# Fitting a nanobody to a PTS EIIA type-4 domain

How can one binder suit a surface that is partly oily and partly charged? At this site, helices mix nonpolar side chains with acidic and basic ones beside a short loop, and any polar group that a binder buries needs a partner to replace water. The target is a PTS EIIA type-4 domain-containing protein from Lachnospiraceae, possibly a single domain of it, and the binder is a 112-residue nanobody.

Target sequence: MTGIIVTGHGTFPEGILSAVSLVAGKPDNTEAVNFEMGQSSEDLKDSMAKAMESLEGDEILILADLVGGTPFNTAAALRKARTDKRIKVIAGVNMAAMVEAVFSRPMYGLDELAVALLAAGREGLRDLDALDSEEEAPEFEDGL

Starting nanobody: EVQLVESGGGLVQAGGSLRLSCVASGIGAGLIFMAWYRQPPGNERDWVATIYRDGTAYADSVKGRFTVSRDNAKNTLYLQMNSLEPEDTATYYCWDVRRDIWGQGTLVTVSS

Predicted starting complex, target first:
Amino acid sequence: MTGIIVTGHGTFPEGILSAVSLVAGKPDNTEAVNFEMGQSSEDLKDSMAKAMESLEGDEILILADLVGGTPFNTAAALRKARTDKRIKVIAGVNMAAMVEAVFSRPMYGLDELAVALLAAGREGLRDLDALDSEEEAPEFEDGL
Amino acid sequence: EVQLVESGGGLVQAGGSLRLSCVASGIGAGLIFMAWYRQPPGNERDWVATIYRDGTAYADSVKGRFTVSRDNAKNTLYLQMNSLEPEDTATYYCWDVRRDIWGQGTLVTVSS
Repeated sequence: MTGIIVTGHGTFPEGILSAVSLVAGKPDNTEAVNFEMGQSSEDLKDSMAKAMESLEGDEILILADLVGGTPFNTAAALRKARTDKRIKVIAGVNMAAMVEAVFSRPMYGLDELAVALLAAGREGLRDLDALDSEEEAPEFEDGL
Repeated sequence: EVQLVESGGGLVQAGGSLRLSCVASGIGAGLIFMAWYRQPPGNERDWVATIYRDGTAYADSVKGRFTVSRDNAKNTLYLQMNSLEPEDTATYYCWDVRRDIWGQGTLVTVSS
């Protein structure tokens, strides 16, 4: 089963994992790695490496908050350094992407999982105005 | 709007089985993301099981004994509870996670 690391600024990783735990229980083989004030990028690298070692299996999905941020760049560097693992790094994660990753990983390999969670994340980011348009489409409710 | 009504609770002896149902009305999108919670007497609600699309997840205390499933044709969520223990005594609630709608609960009492 693909291991998951969620990483990002402050307590974003613990926060999003807390939300996942409420709706789906604490996921197995999943680690949160915070990047908090006062930590160096080297501290983050060490924390991420430790999280990686605690995960089972050779396939790892690293989910970061912001593309180009320190957590994302650290993940990219670890991917390059750790040739003993298959690592996918994806940024911009939200709750919809997290839920998809957790529930789909038993059925998908790493590449398929990445495609699925990217689709779920994009679909999960919605504008209320777009939803209002969809609700104003004819909807016939029984019991008129 | 969607309403959820649980049923199937009751009194059962330890080692017994029950099947809970949660019927959704006010039909919209299907029951894609649904959960079961339980509230033991005098305690807070505890997560039991979740179904998301074809995937399921279970609390450690119920793994191997409980099975969550769904019948989209009937708009019904199920919780099959086997090998019941007195600590399973609780009011069981279904939760539509996406819509944030809870049912009113069904009481399960497991006697020793």

All structures and outcomes here come from computation, with no experiment behind them. Numbering runs sequentially along each chain, following no antibody scheme. Each step alters the running best and is compared with it, beginning with the starting nanobody, which has no reliably modelled pose.

## The binder's CDR2 loop

What do Y to L at position 52 and T to V at position 56 do?

Prediction: The variant is expected to be a weaker binder, so the start remains the running best. Both CDR2 substitutions remove a hydroxyl, but neither design settles convincingly on the target, leaving no contacts to explain the difference.

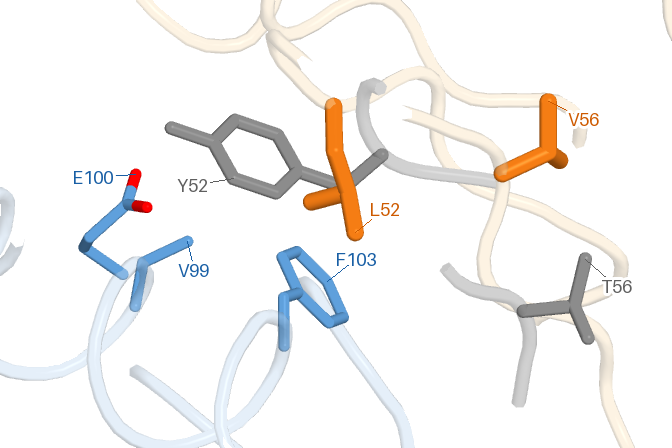
Y to L at position 52 and T to V at position 56 near target V99, E100 and F103, with old side chains gray, new ones orange and target residues blue. Here and below, any dashes link polar atoms that lie close in one sampled model; the text counts only contacts that most of the models share.

What about A to R at position 57?

Prediction: A much stronger binder is expected, and it becomes the running best. A well-defined pose appears, in which R57 hydrogen-bonds to the backbone of target A24 and K26 and lies against target V102 and F103. Arginine's long stem and hydrogen-donating tip plausibly suit this meeting of nonpolar surface and exposed backbone, despite the positive target R105 nearby.

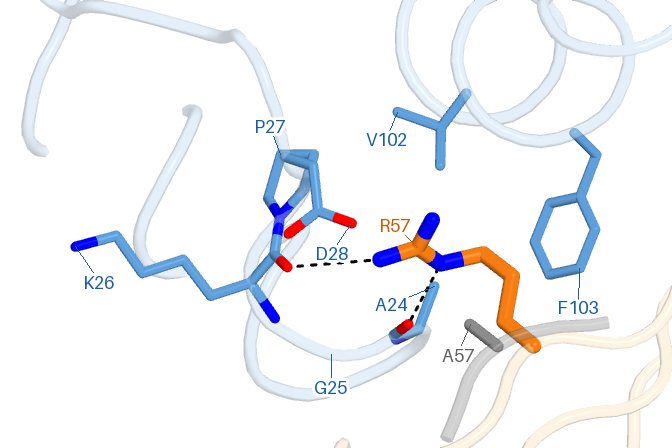
A to R at position 57, with target A24 through D28, V102 and F103.

How does I to L at position 32 fare with R to Y at position 57?

Prediction: This is expected to be a much weaker binder and is dropped. The pose becomes uncertain. Binder I32, in CDR1, has no lasting target contact, so losing R57's backbone bonds is the likelier cause, though the pair does not isolate it.

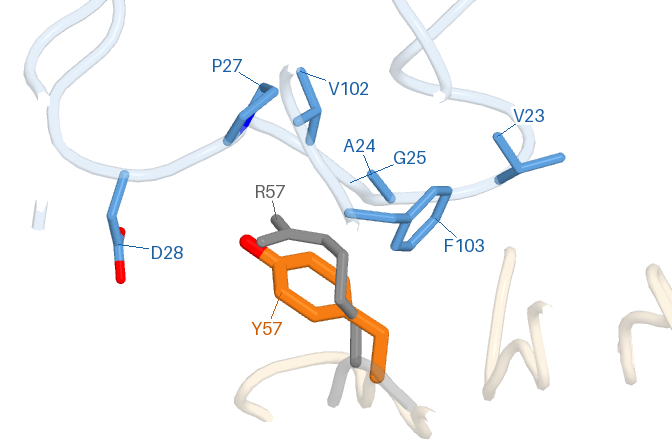
R to Y at position 57, with target A24, G25, V102 and F103.

## Across the three binding loops

What follows from I to V at position 32, T to D at position 50 and R to Y at position 98?

Prediction: Expect a much weaker binder; none of the three is kept. No dependable pose remains. Of the original residues, only T50 steadily touches the target, bonding to the V23 backbone and resting on A24 and F103. Burying a charged aspartate there is probably costly, but the other substitutions may contribute.

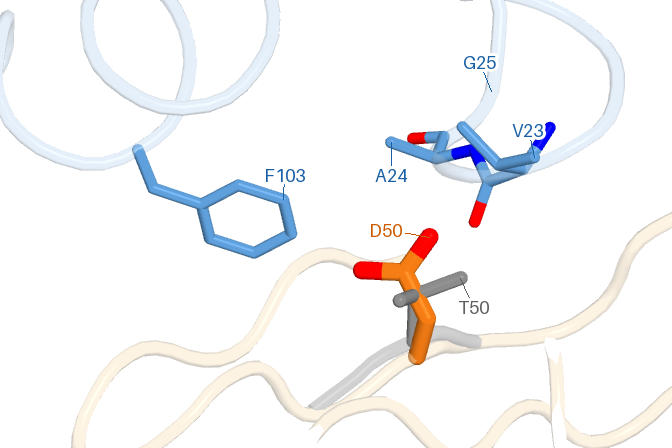
T to D at position 50, laid onto the earlier design's pose, with target V23, A24, G25 and F103.

Does R to L at position 98 matter?

Prediction: The variant is expected to be about as strong a binder, and the running best stands. Neither side chain at this CDR3 position holds a steady contact with the target.

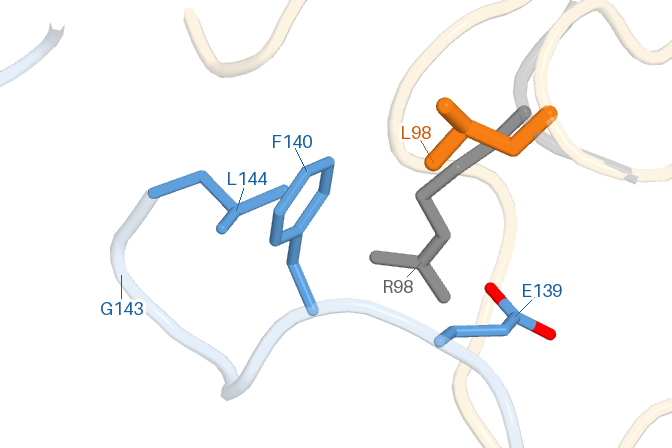
R to L at position 98, with target E139, F140, G143 and L144.

And R to T at position 98?

Prediction: Again a comparable binder is expected, so R98 stays. The small, polar threonine also finds no regular partner, suggesting that this position tolerates varied chemistry.

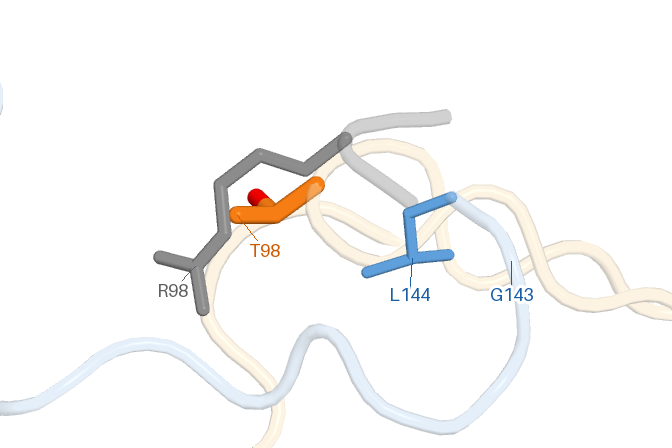
R to T at position 98, with target G143 and L144.

What happens with Y to N at position 52?

Prediction: The result is expected to be a much weaker binder and is set aside. Binder Y52 covers target V99 and F103, whereas asparagine reaches only F103. The pose shifts, and binder R53 loses its salt bridge to target E100. A short polar side chain seems a poor support on this nonpolar patch.

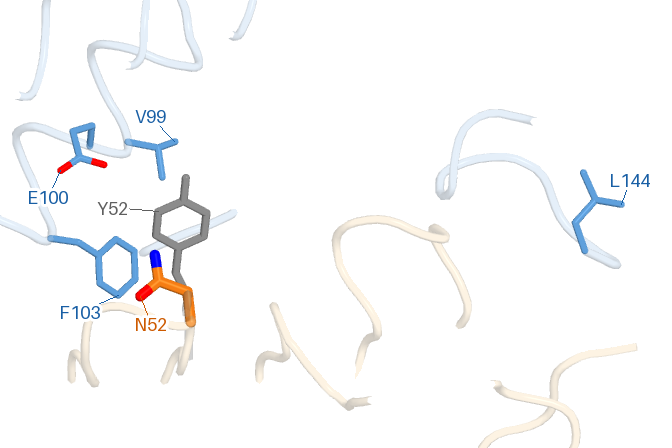
Y to N at position 52, with target V99, E100 and F103.

How does Y to L at position 52 combine with R to M at position 98?

Prediction: A much weaker binder is expected, and the pair is discarded. Y52's packing on target V99 and F103 gives way to an unresolved pose. Position 98 tolerates other replacements, which points toward position 52, but neither substitution is tested alone.

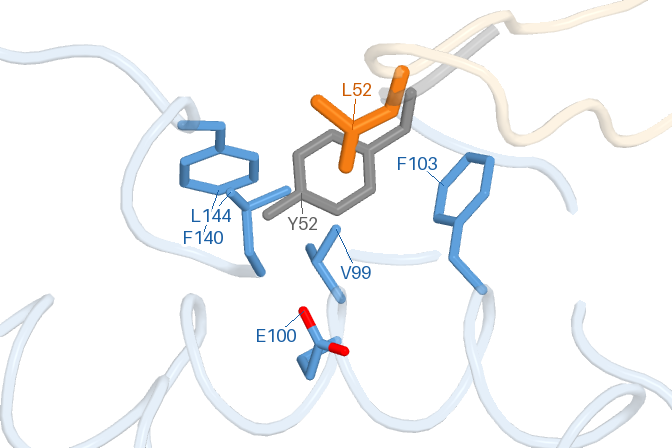
Y to L at position 52, with target V99, E100 and F103.

## Around target L22 to K26 and F103

What does R to Q at position 57 change?

Prediction: It is expected to make a much weaker binder, so R57 stays. Glutamine still touches target F103 but loses V102 and the backbone bonds to A24 and K26. Although it can donate hydrogen bonds, it apparently lacks arginine's reach or geometry.

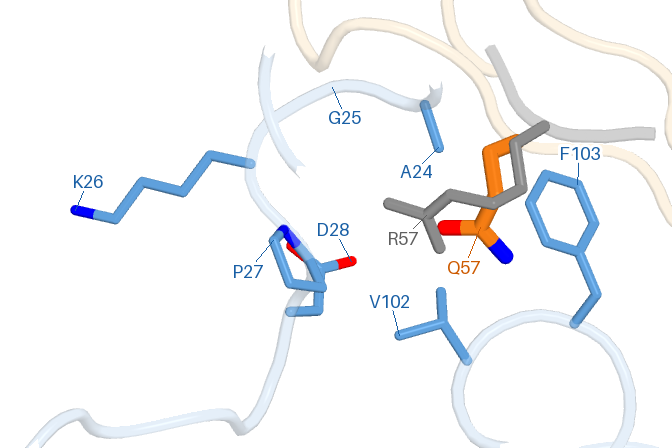
R to Q at position 57, with target A24, K26, V102 and F103.

What is the effect of W to Y at position 95?

Prediction: This variant is expected to be a weaker binder and is not retained. Binder W95, in CDR3, lies against target L22 and V23, while the smaller tyrosine keeps no steady contact. As the pose shifts, binder T50 leaves target A24, and binder Y52 gains packing and a hydrogen bond with target E100, seemingly too little to compensate.

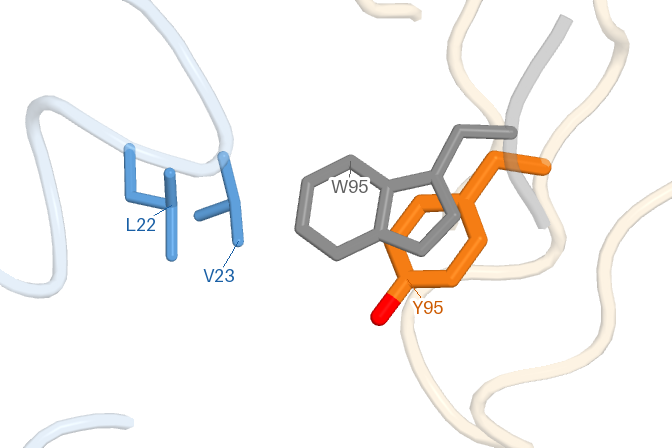
W to Y at position 95, with target L22 and V23.

What comes of T to S at position 50 with G to M at position 55?

Prediction: The pair is expected to give a stronger binder, the new running best. S50 keeps the bond to the target V23 backbone and the contact with F103, giving up A24. Where glycine only grazes target F103, M55 spreads over F103, S104 and M107. Binder F33 also gains F103, while binder D60 comes near the like-charged target D28. The added nonpolar coverage is a plausible reason, though the two substitutions cannot be credited separately.

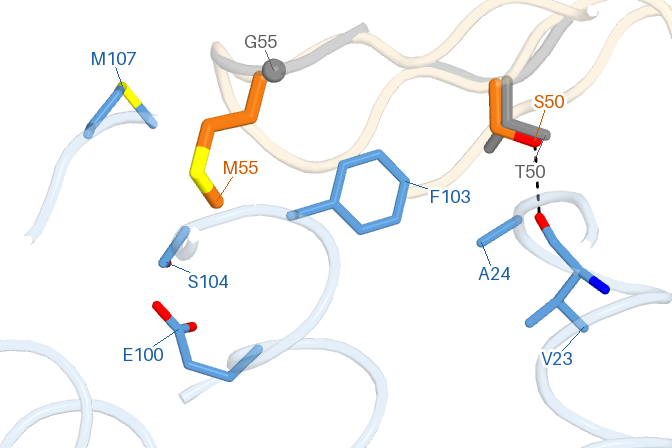
T to S at position 50 and G to M at position 55, with target V23, F103, S104 and M107.

## CDR1 and CDR2

How do F to Y at position 33 and R to S at position 53 fare?

Prediction: Together they are expected to yield a much weaker binder, and both are dropped. Binder F33 touches target V23, V99 and F103, but tyrosine retains only V99, perhaps because its hydroxyl fits poorly among them. Serine cannot replace R53's salt bridge to target E100. Either loss could matter.

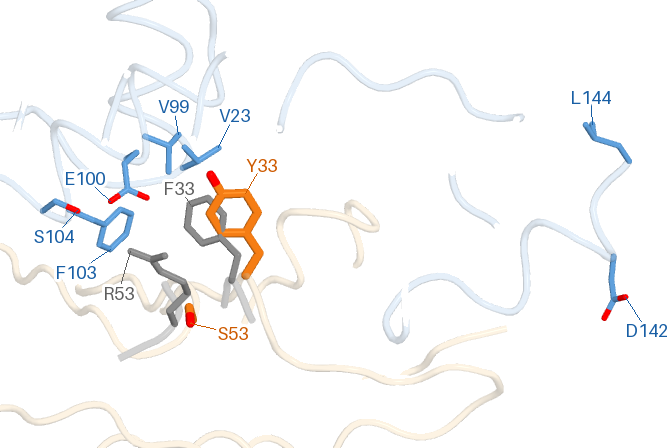
F to Y at position 33 and R to S at position 53, with target V23, V99, E100 and F103.

What about A to S at position 29?

Prediction: An equally strong binder, roughly, is expected, and A29 stays. Neither residue at this CDR1 position engages the target consistently.

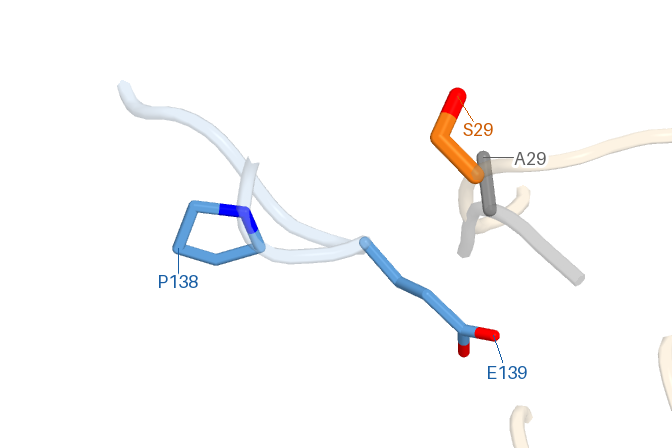
A to S at position 29, with target P138 and E139.

What results from S to T at position 50, R to L at position 57 and R to L at position 98?

Prediction: The combination is expected to be a much weaker binder and is rejected. L57 preserves packing on target V102 and F103 but cannot make R57's backbone bonds, which now span A24, G25 and K26. T50 keeps serine's contacts, position 98 still has no steady partner, and binder F33 loses target F103. The missing bonds are the leading suspect, in line with the glutamine result.

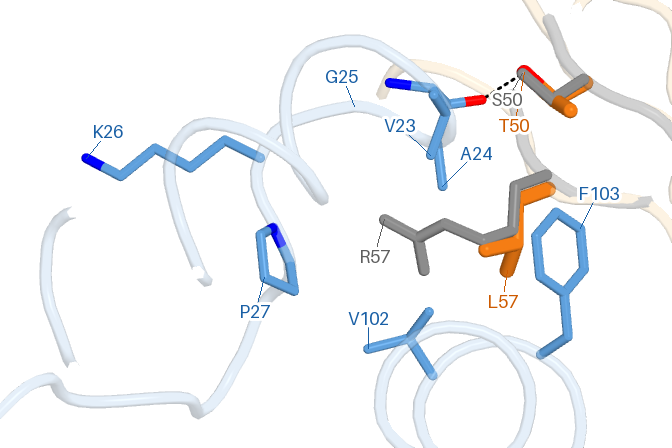
R to L at position 57 and S to T at position 50, with target V23 through K26, V102 and F103.

What does S to P at position 50 do?

Prediction: A weaker binder is expected, so S50 remains. Proline presses on target A24 and F103 but loses the hydrogen bond to the V23 backbone, a likely cost of having no hydroxyl. Binder W47 trades target A24 for K26, and binder R57 is no longer close to target R105.

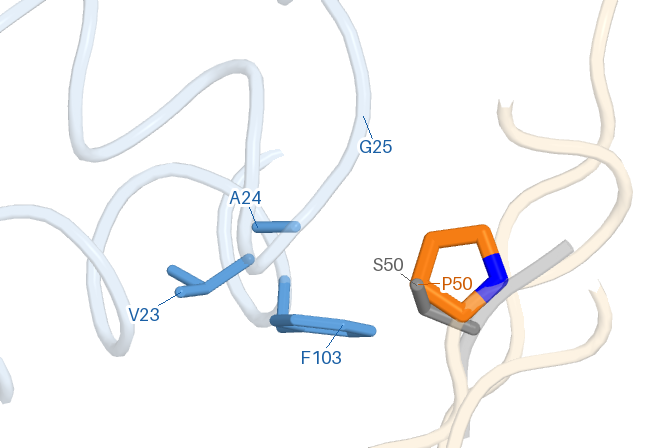
S to P at position 50, with target V23, A24 and F103.

## The nonpolar patch and its surroundings

How do I to K at position 32, Y to L at position 52 and R to E at position 99 combine?

Prediction: The variant is expected to be a similarly strong binder, leaving the running best unchanged. K32 merely brushes target E139 and L144, and L52 keeps target F103 but gives up V99. Binder position 99, in CDR3, has no steady contact before or after, and binder R57 loses its proximity to target R105. Small effects may be cancelling.

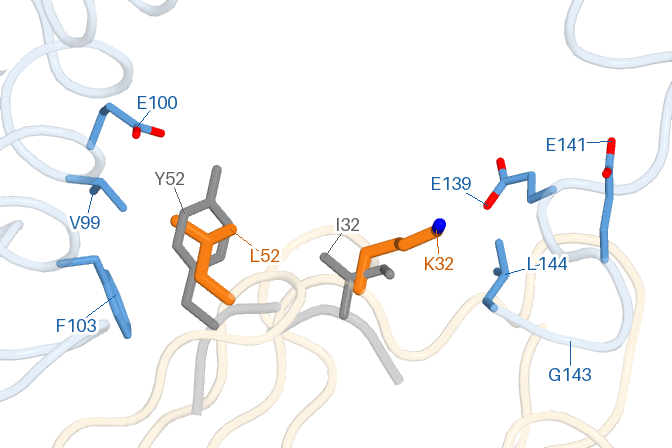
Y to L at position 52 and I to K at position 32, with target V99, F103, E139 and L144.

What about Y to L at position 52, R to D at position 98 and R to E at position 99?

Prediction: This is expected to be a stronger binder, and all three carry forward. L52 again touches target F103 without V99, and neither new acidic residue has a steady partner, so the contacts do not explain the gain. Leucine at 52 accompanies both gains and losses across the steps, suggesting that its value depends on the rest of the design.

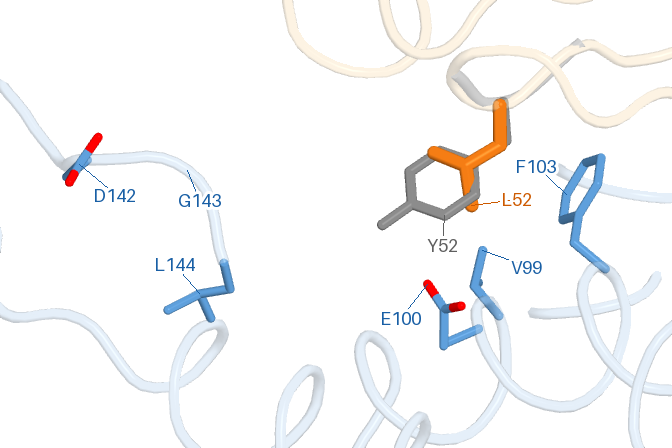
Y to L at position 52, with target V99, E100 and F103.

What follows from F to L at position 33 and S to T at position 50?

Prediction: Expect a much weaker binder; the running best holds. L33 keeps target V23 but loses V99 and F103, and binder M55 slips off target S104. T50 retains the backbone bond and adds target A24. Losing the phenyl ring seems the likelier cause, though threonine may share responsibility.

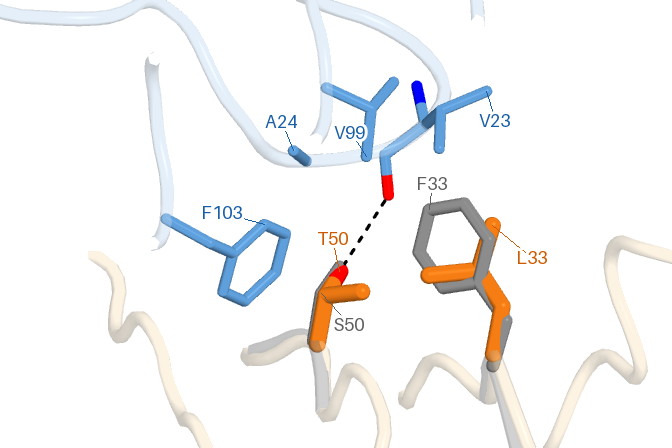
F to L at position 33 and S to T at position 50, with target V23, A24, V99 and F103.

## What this target wants

The overall best carries S50, L52, M55, R57, D98 and E99. It has a confidently modelled interface and is expected to be a much stronger binder than the start.

Final nanobody: EVQLVESGGGLVQAGGSLRLSCVASGIGAGLIFMAWYRQPPGNERDWVASILRDMTRYADSVKGRFTVSRDNAKNTLYLQMNSLEPEDTATYYCWDVDEDIWGQGTLVTVSS

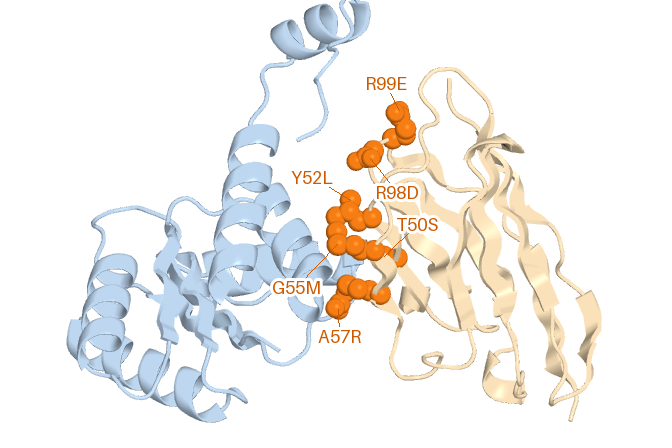
The final complex, with the target pale blue, the binder pale orange and side chains that differ from the start as orange spheres.

The predictions most clearly favor arginine at binder position 57, bonding to the backbone of target A24 through K26 while packing on V102 and F103. They also favor a small hydroxyl-bearing residue at binder position 50 for the target V23 backbone. The binder's framework adds a hydrogen bond from Y37 to the target L22 backbone, and packing from W47 on target A24 and G25.

Around these bonds, the favored designs supply nonpolar cover. Binder F33, L52 and M55 surround target F103, binder W95 covers target L22 and V23, and binder V97 also meets V23. Binder R53 pairs with target E100. The acidic residues at binder positions 98 and 99 belong to the best design, but their role is unexplained.

The predictions argue against replacing R57, shrinking W95, or placing proline at binder position 50 or asparagine at 52. Less certainly, because the substitutions come in groups, they also disfavor aspartate at 50 and the loss of F33 or R53.